# Fitting a nanobody to a bacterial ABM domain protein

The surface this nanobody covers is a patch of short helices and loops on a bacterial ABM domain-containing protein. Prolines and other nonpolar side chains lie there among polar and charged ones.

Target sequence: MILATTKVEDVSHFLDVFSTKGADKRAEHGSKGSTVFRDPNEADRVWVLFDWDEAGWAAFVSDPDVPPILKEAGHVGKPQAAQPAGTYRA

Starting nanobody: QVQLQESGGGLVQPGGSLRLSCAASGFTFSDYSMSWVRQAPGEGREWVSSIGEDGDSKYYADSVKGRFTIARDNVKNTLYLLMDSLKSDDTAVYYCARVDWDKFTFSWGQGTQVTVSS

Every structure here, and every gain or loss in binding, is computed and has not been checked by experiment. Numbering runs sequentially along each chain, without an antibody scheme.

At the start, the binder's third binding loop, CDR3, sets Trp101 against target Val61, Leu70, Lys78 and Pro79, with binder Phe104 and Phe106 also touching the target. The binder's CDR2 contributes Glu53 and Tyr59, and its framework adds Arg45, Trp47 and Trp108. Each design changes the current lead, the best binder so far, and is compared with it.

## Phenylalanine 104 to lysine

Changing phenylalanine 104 to lysine puts the design far behind in the prediction. The original ring rests against target Pro67, Leu70, Lys71 and His75, whereas the variant cannot be placed reliably. A flexible, positive side chain probably suits this largely nonpolar spot poorly, especially beside a target lysine.

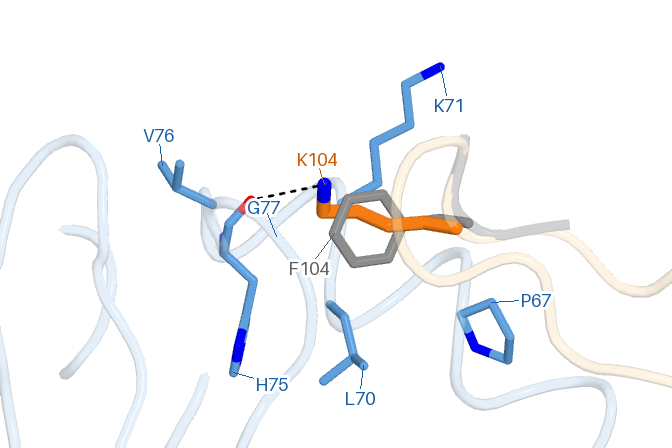
Phenylalanine 104 to lysine, with the old side chain gray, the new one orange, and target residues including Pro67, Leu70 and Lys71 blue. Here and below, any dashes link polar atoms that lie close in one sampled model; the text goes by what most predictions agree on, which may be fewer bonds.

## Serine 33 to isoleucine, glutamate 53 to aspartate

With serine 33 changed to isoleucine and glutamate 53 to aspartate, predicted affinity is lower. In the current lead, Ser33 in CDR1 grazes target Lys78, and binder Glu53 forms a salt bridge with that lysine. The variant's placement is uncertain. Aspartate may fall short, or isoleucine may crowd the site.

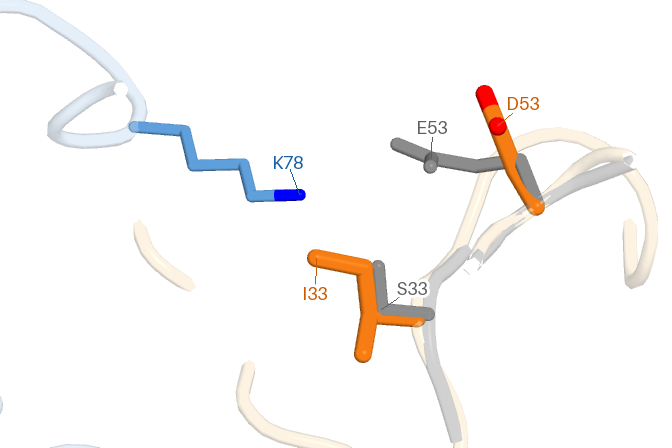
Serine 33 to isoleucine and glutamate 53 to aspartate, overlaid on the earlier pose beside target Lys78.

## Valine 99 to leucine, threonine 105 to serine

Changing valine 99 to leucine and threonine 105 to serine leaves predicted affinity about level. The longer leucine settles against target Val61 and Pro67, which valine only brushes, while binder position 105 stays marginal. Binder Tyr59 gains a hydrogen bond to target Glu54, but binder Trp47 loses target Ala55. The pair is not kept.

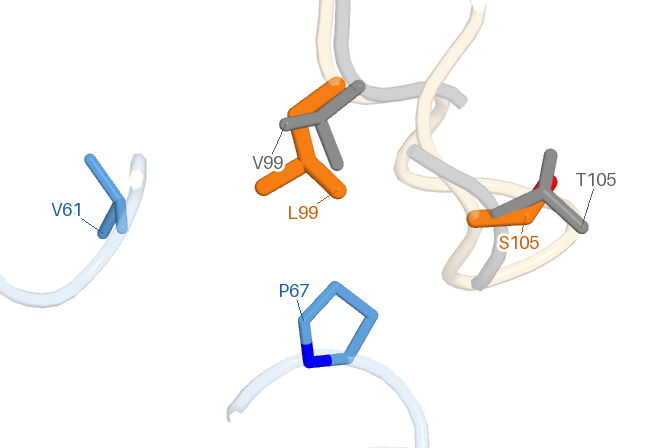
Valine 99 to leucine and threonine 105 to serine, near target Val61 and Pro67.

## Serine 33 to threonine

Serine 33 to threonine ties with the current lead in the prediction and is set aside. Both side chains only skim target Lys78, so the added methyl seems to find little to do.

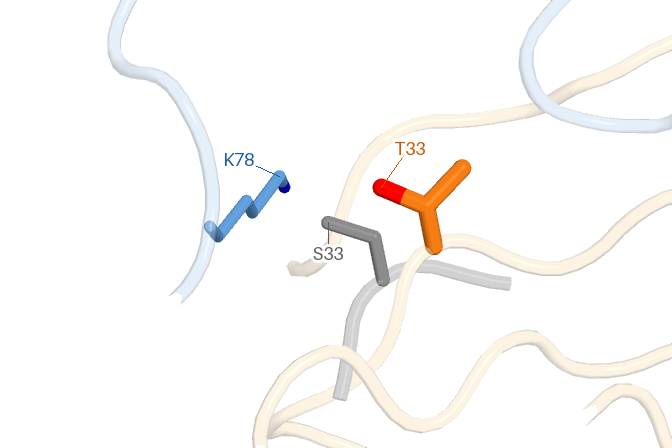
Serine 33 to threonine beside target Lys78.

## Lysine 103 to glutamine, phenylalanine 104 to tryptophan

A design changing lysine 103 to glutamine and phenylalanine 104 to tryptophan is less likely to bind, by the model. No dependable arrangement emerges. Binder Lys103 hardly reaches target Lys71, so a poor fit of the larger ring at 104 is plausible, though the changes cannot be separated.

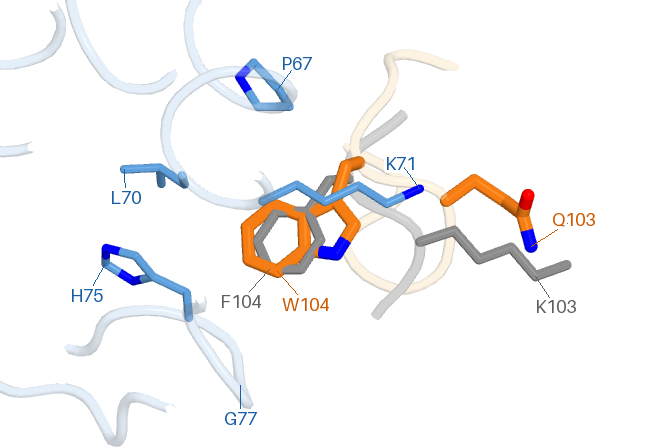
Lysine 103 to glutamine and phenylalanine 104 to tryptophan, near target Pro67, Leu70, Lys71 and His75.

## Serine 33 to tyrosine, tryptophan 101 to asparagine

Together, serine 33 to tyrosine and tryptophan 101 to asparagine lower predicted affinity. The variant's position is unresolved. Small, polar asparagine probably cannot replace a ring spanning target Val61, Leu70, Lys78 and Pro79, although a bulky tyrosine near target Lys78 could also contribute.

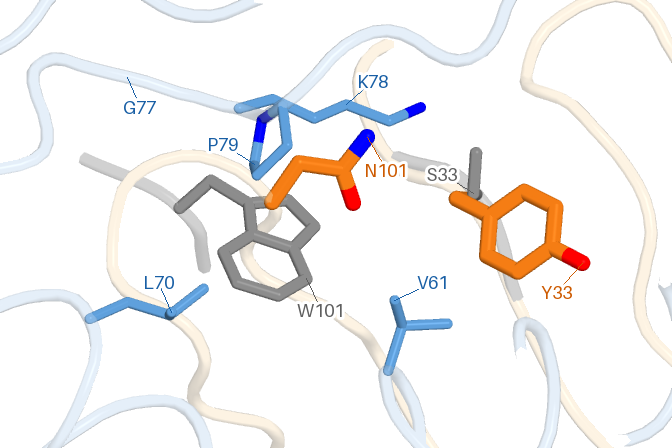
Serine 33 to tyrosine and tryptophan 101 to asparagine, overlaid on the earlier pose near target Val61, Leu70, Lys78 and Pro79.

## Serine 50 to threonine

Predicted affinity holds steady on changing serine 50 to threonine. A faint contact from this CDR2 position to target Ser62 becomes a hydrogen bond, while binder Trp101 loses target Val61. These effects may cancel, and serine stays.

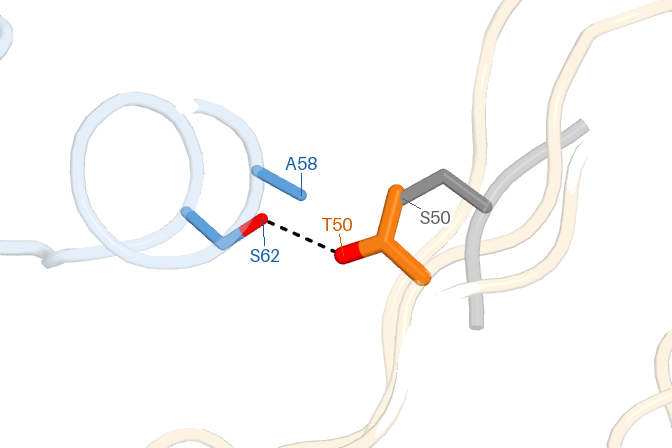
Serine 50 to threonine beside target Ala58 and Ser62.

## Serine 33 to glycine

Serine 33 to glycine makes little difference to the prediction. The glancing contact with target Lys78 disappears, suggesting that the serine side chain contributes little in this pose. The current lead stands.

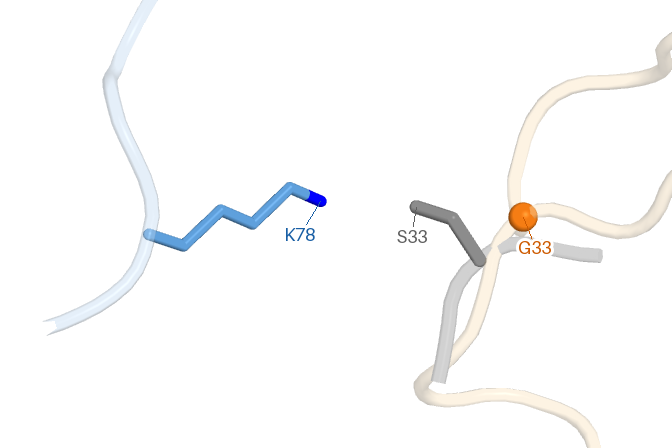
Serine 33 to glycine beside target Lys78.

## Tyrosine 59 to glutamine

After changing tyrosine 59 to glutamine, the nanobody is about as likely to bind, by the model. Tyrosine leans on target Glu54 and glutamine on target Ala58, apparently an even trade. The change is not kept.

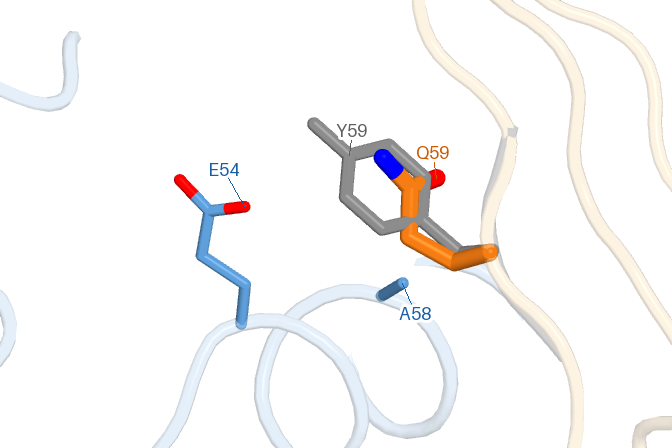
Tyrosine 59 to glutamine near target Glu54 and Ala58, with the old binder overlaid on the new pose.

## Phenylalanine 104 to serine

Phenylalanine 104 to serine gives a far lower predicted affinity. The model finds no convincing complex. Serine is probably too small and polar to cover target Pro67 and Leu70 as the ring does, and its neutrality suggests that the earlier lysine's problem goes beyond charge.

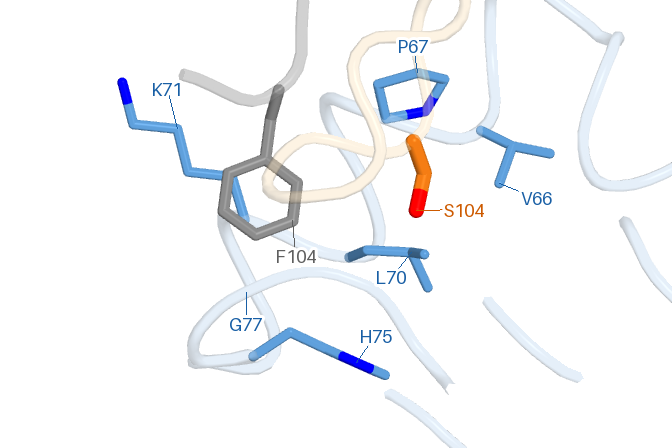
Phenylalanine 104 to serine, overlaid on the earlier pose near target Pro67, Leu70, Lys71 and His75.

## Phenylalanine 104 to arginine, threonine 105 to valine

The design changing phenylalanine 104 to arginine and threonine 105 to valine comes out behind in the prediction. Its docking is uncertain. Binder Thr105 only grazes target Pro67, so trading the ring for a positive charge near target Lys71 is the likelier cause, though valine's effect is not isolated.

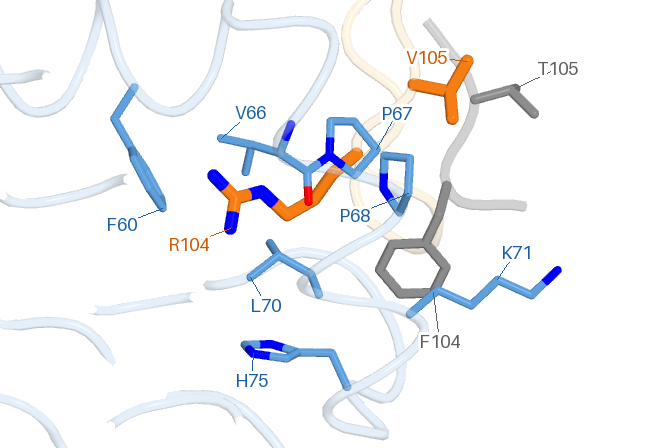
Phenylalanine 104 to arginine and threonine 105 to valine, overlaid on the earlier pose near target Pro67, Leu70 and Lys71.

## Serine 35 to alanine

Changing serine 35 to alanine makes binding less likely, by the model. This CDR1 serine touches target Ser62 only lightly, yet without its hydroxyl the binder has no reliable placement. The current lead's contacts do not explain the loss.

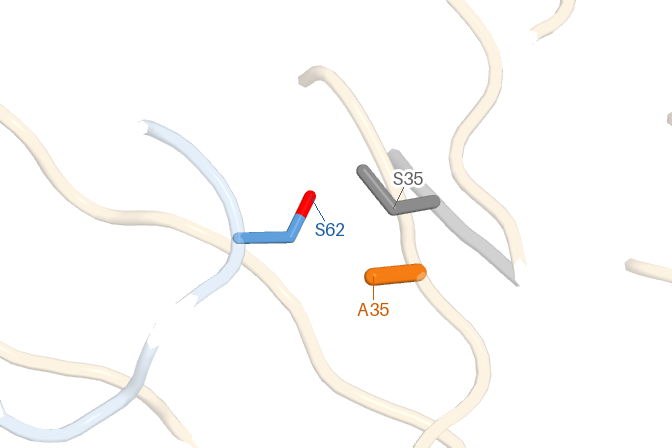
Serine 35 to alanine beside target Ser62.

## Valine 99 to leucine, phenylalanine 106 to serine

With valine 99 changed to leucine and phenylalanine 106 to serine, the design comes out far ahead in the prediction and becomes the current lead.

The binder shifts. Its Leu99 now covers target Ser62, Asp63 and Pro64, previously under the phenylalanine ring, along with target Pro67. Binder Ser106 touches target Pro64 and hydrogen-bonds to its backbone. Binder Ser35 and Val37 also close on that proline, and Ser35 hydrogen-bonds to the backbone of target Ser62. In exchange, binder Glu53 loses its salt bridge, and binder Trp47 leaves target Ala55 and Ala58.

Removing the ring may let the target's loop sit deeper against the nanobody. The earlier design with Leu99 shows no predicted gain, which hints that Ser106 matters, but Ser106 is never tried alone, so the credit belongs to the pair.

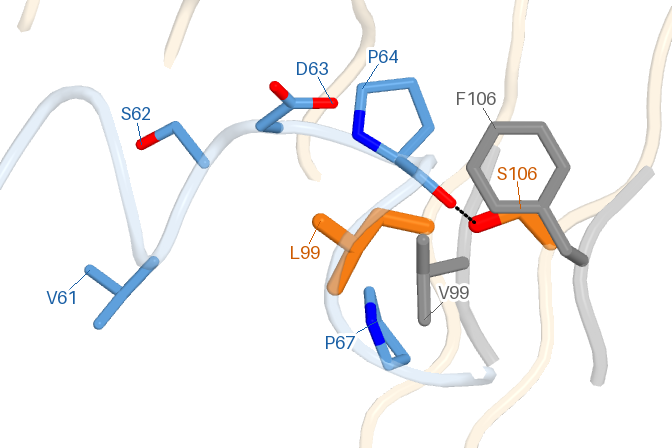
Valine 99 to leucine and phenylalanine 106 to serine near target Ser62, Asp63, Pro64 and Pro67, with the old binder overlaid on the new pose.

## Lysine 58 to threonine

Lysine 58 to threonine leaves predicted affinity essentially unchanged. Neither side chain keeps a lasting contact with the target, which probably explains the indifference. Lysine stays.

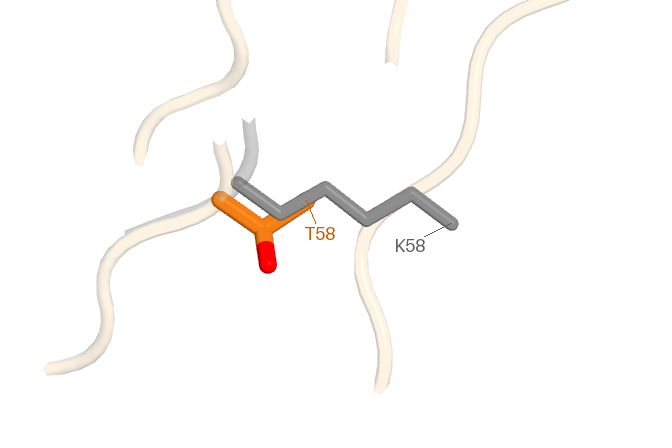
Lysine 58 to threonine, with no target residue near enough to draw.

## Serine 50 to arginine

On changing serine 50 to arginine, the design falls behind in the prediction. In the current lead, Ser50 hydrogen-bonds to the backbone of target Ser62. Arginine still touches that residue but gives up the bond and brings its positive charge near target Lys78, probably causing repulsion. Binder Trp47 also loses target His29 and Asp63.

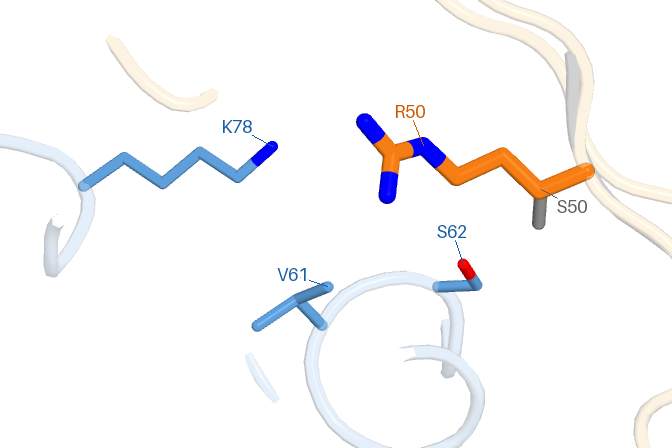
Serine 50 to arginine near target Val61, Ser62 and Lys78, with the old binder overlaid on the new pose.

## Phenylalanine 104 to asparagine

Phenylalanine 104 to asparagine makes the design far less likely to bind, by the model. In the shifted pose, the ring keeps its original partners and also meets target Val76 and Gly77. The variant has no trustworthy placement, probably because a short amide cannot replace so broad a nonpolar contact.

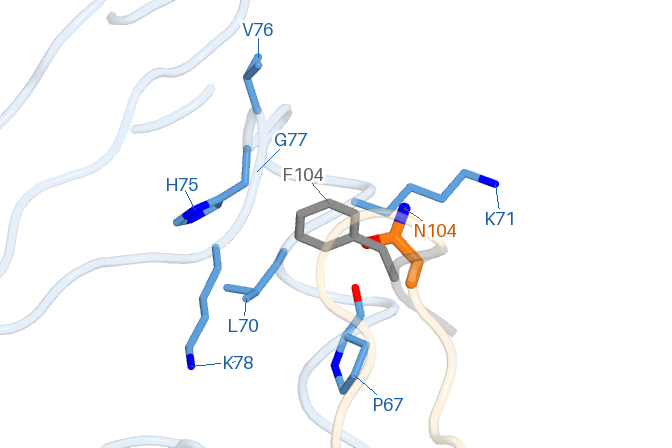
Phenylalanine 104 to asparagine among target residues including Pro67, Leu70, His75 and Val76.

## Serine 33 to valine

Changing serine 33 to valine raises predicted affinity, and the change is kept. Serine has no steady partner in the shifted pose, whereas valine rests on target Ser62. Binder Ser50 gains further hydrogen bonding to that residue, and binder Tyr59 reaches target Ala59. Valine may fill a small gap. Similarly shaped threonine makes no predicted difference before the shift, so the benefit could depend on the pose, on valine's nonpolar character, or on both.

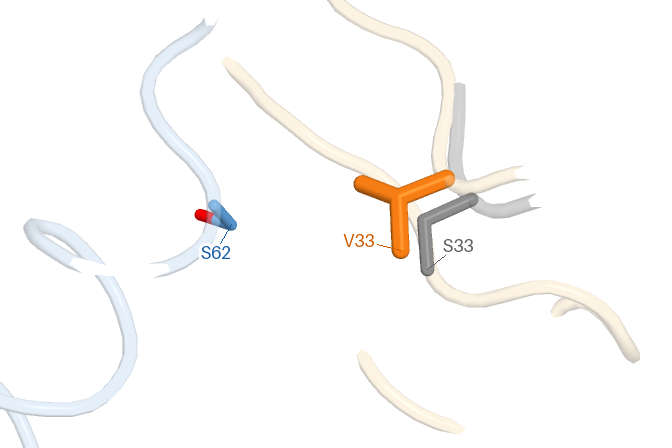
Serine 33 to valine beside target Ser62.

## The resulting nanobody

The best design overall carries serine 33 to valine, valine 99 to leucine and phenylalanine 106 to serine. It comes out far ahead of the start in the prediction, with moderate confidence in its modelled interface.

Final sequence: QVQLQESGGGLVQPGGSLRLSCAASGFTFSDYVMSWVRQAPGEGREWVSSIGEDGDSKYYADSVKGRFTIARDNVKNTLYLLMDSLKSDDTAVYYCARLDWDKFTSSWGQGTQVTVSS

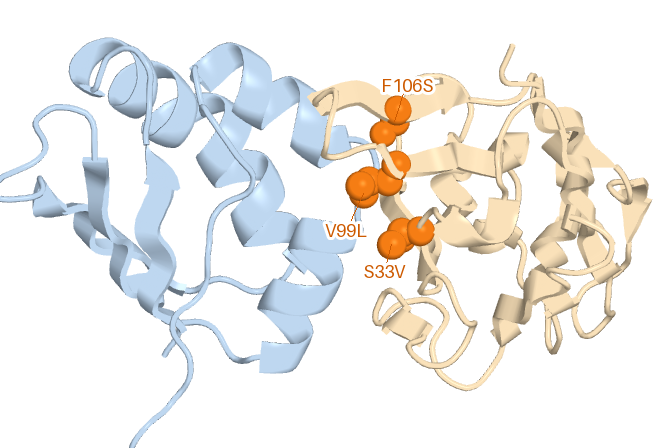
The whole final complex, with the target pale blue, the binder pale orange, and side chains that differ from the start as orange spheres.

## What this target wants from a binder

The predictions favor aromatic side chains over target Pro67 and Leu70, supplied by binder Trp101 and Phe104. The case for phenylalanine is strongest, since lysine, serine and asparagine each fall far behind in its place. Designs with arginine or tryptophan there, or asparagine at 101, also fall behind, though each carries another change.

Around target Pro64, the model favors binder Leu99 paired with a small hydrogen-bonding Ser106, supported by framework Val37 and Trp108. Around target Ser62, it favors a compact nonpolar valine at binder position 33 and small hydroxyl side chains at 35 and 50. In the final model, binder Arg45 also forms a salt bridge with target Asp65, and binder Trp47 makes a backbone hydrogen bond to target Glu28.

Binder positions 58 and 59 tolerate the changes tried. The predictions argue most clearly against replacing the binder's ring at 104, removing its hydroxyl at 35, or placing a long positive side chain at 50, close to target Lys78.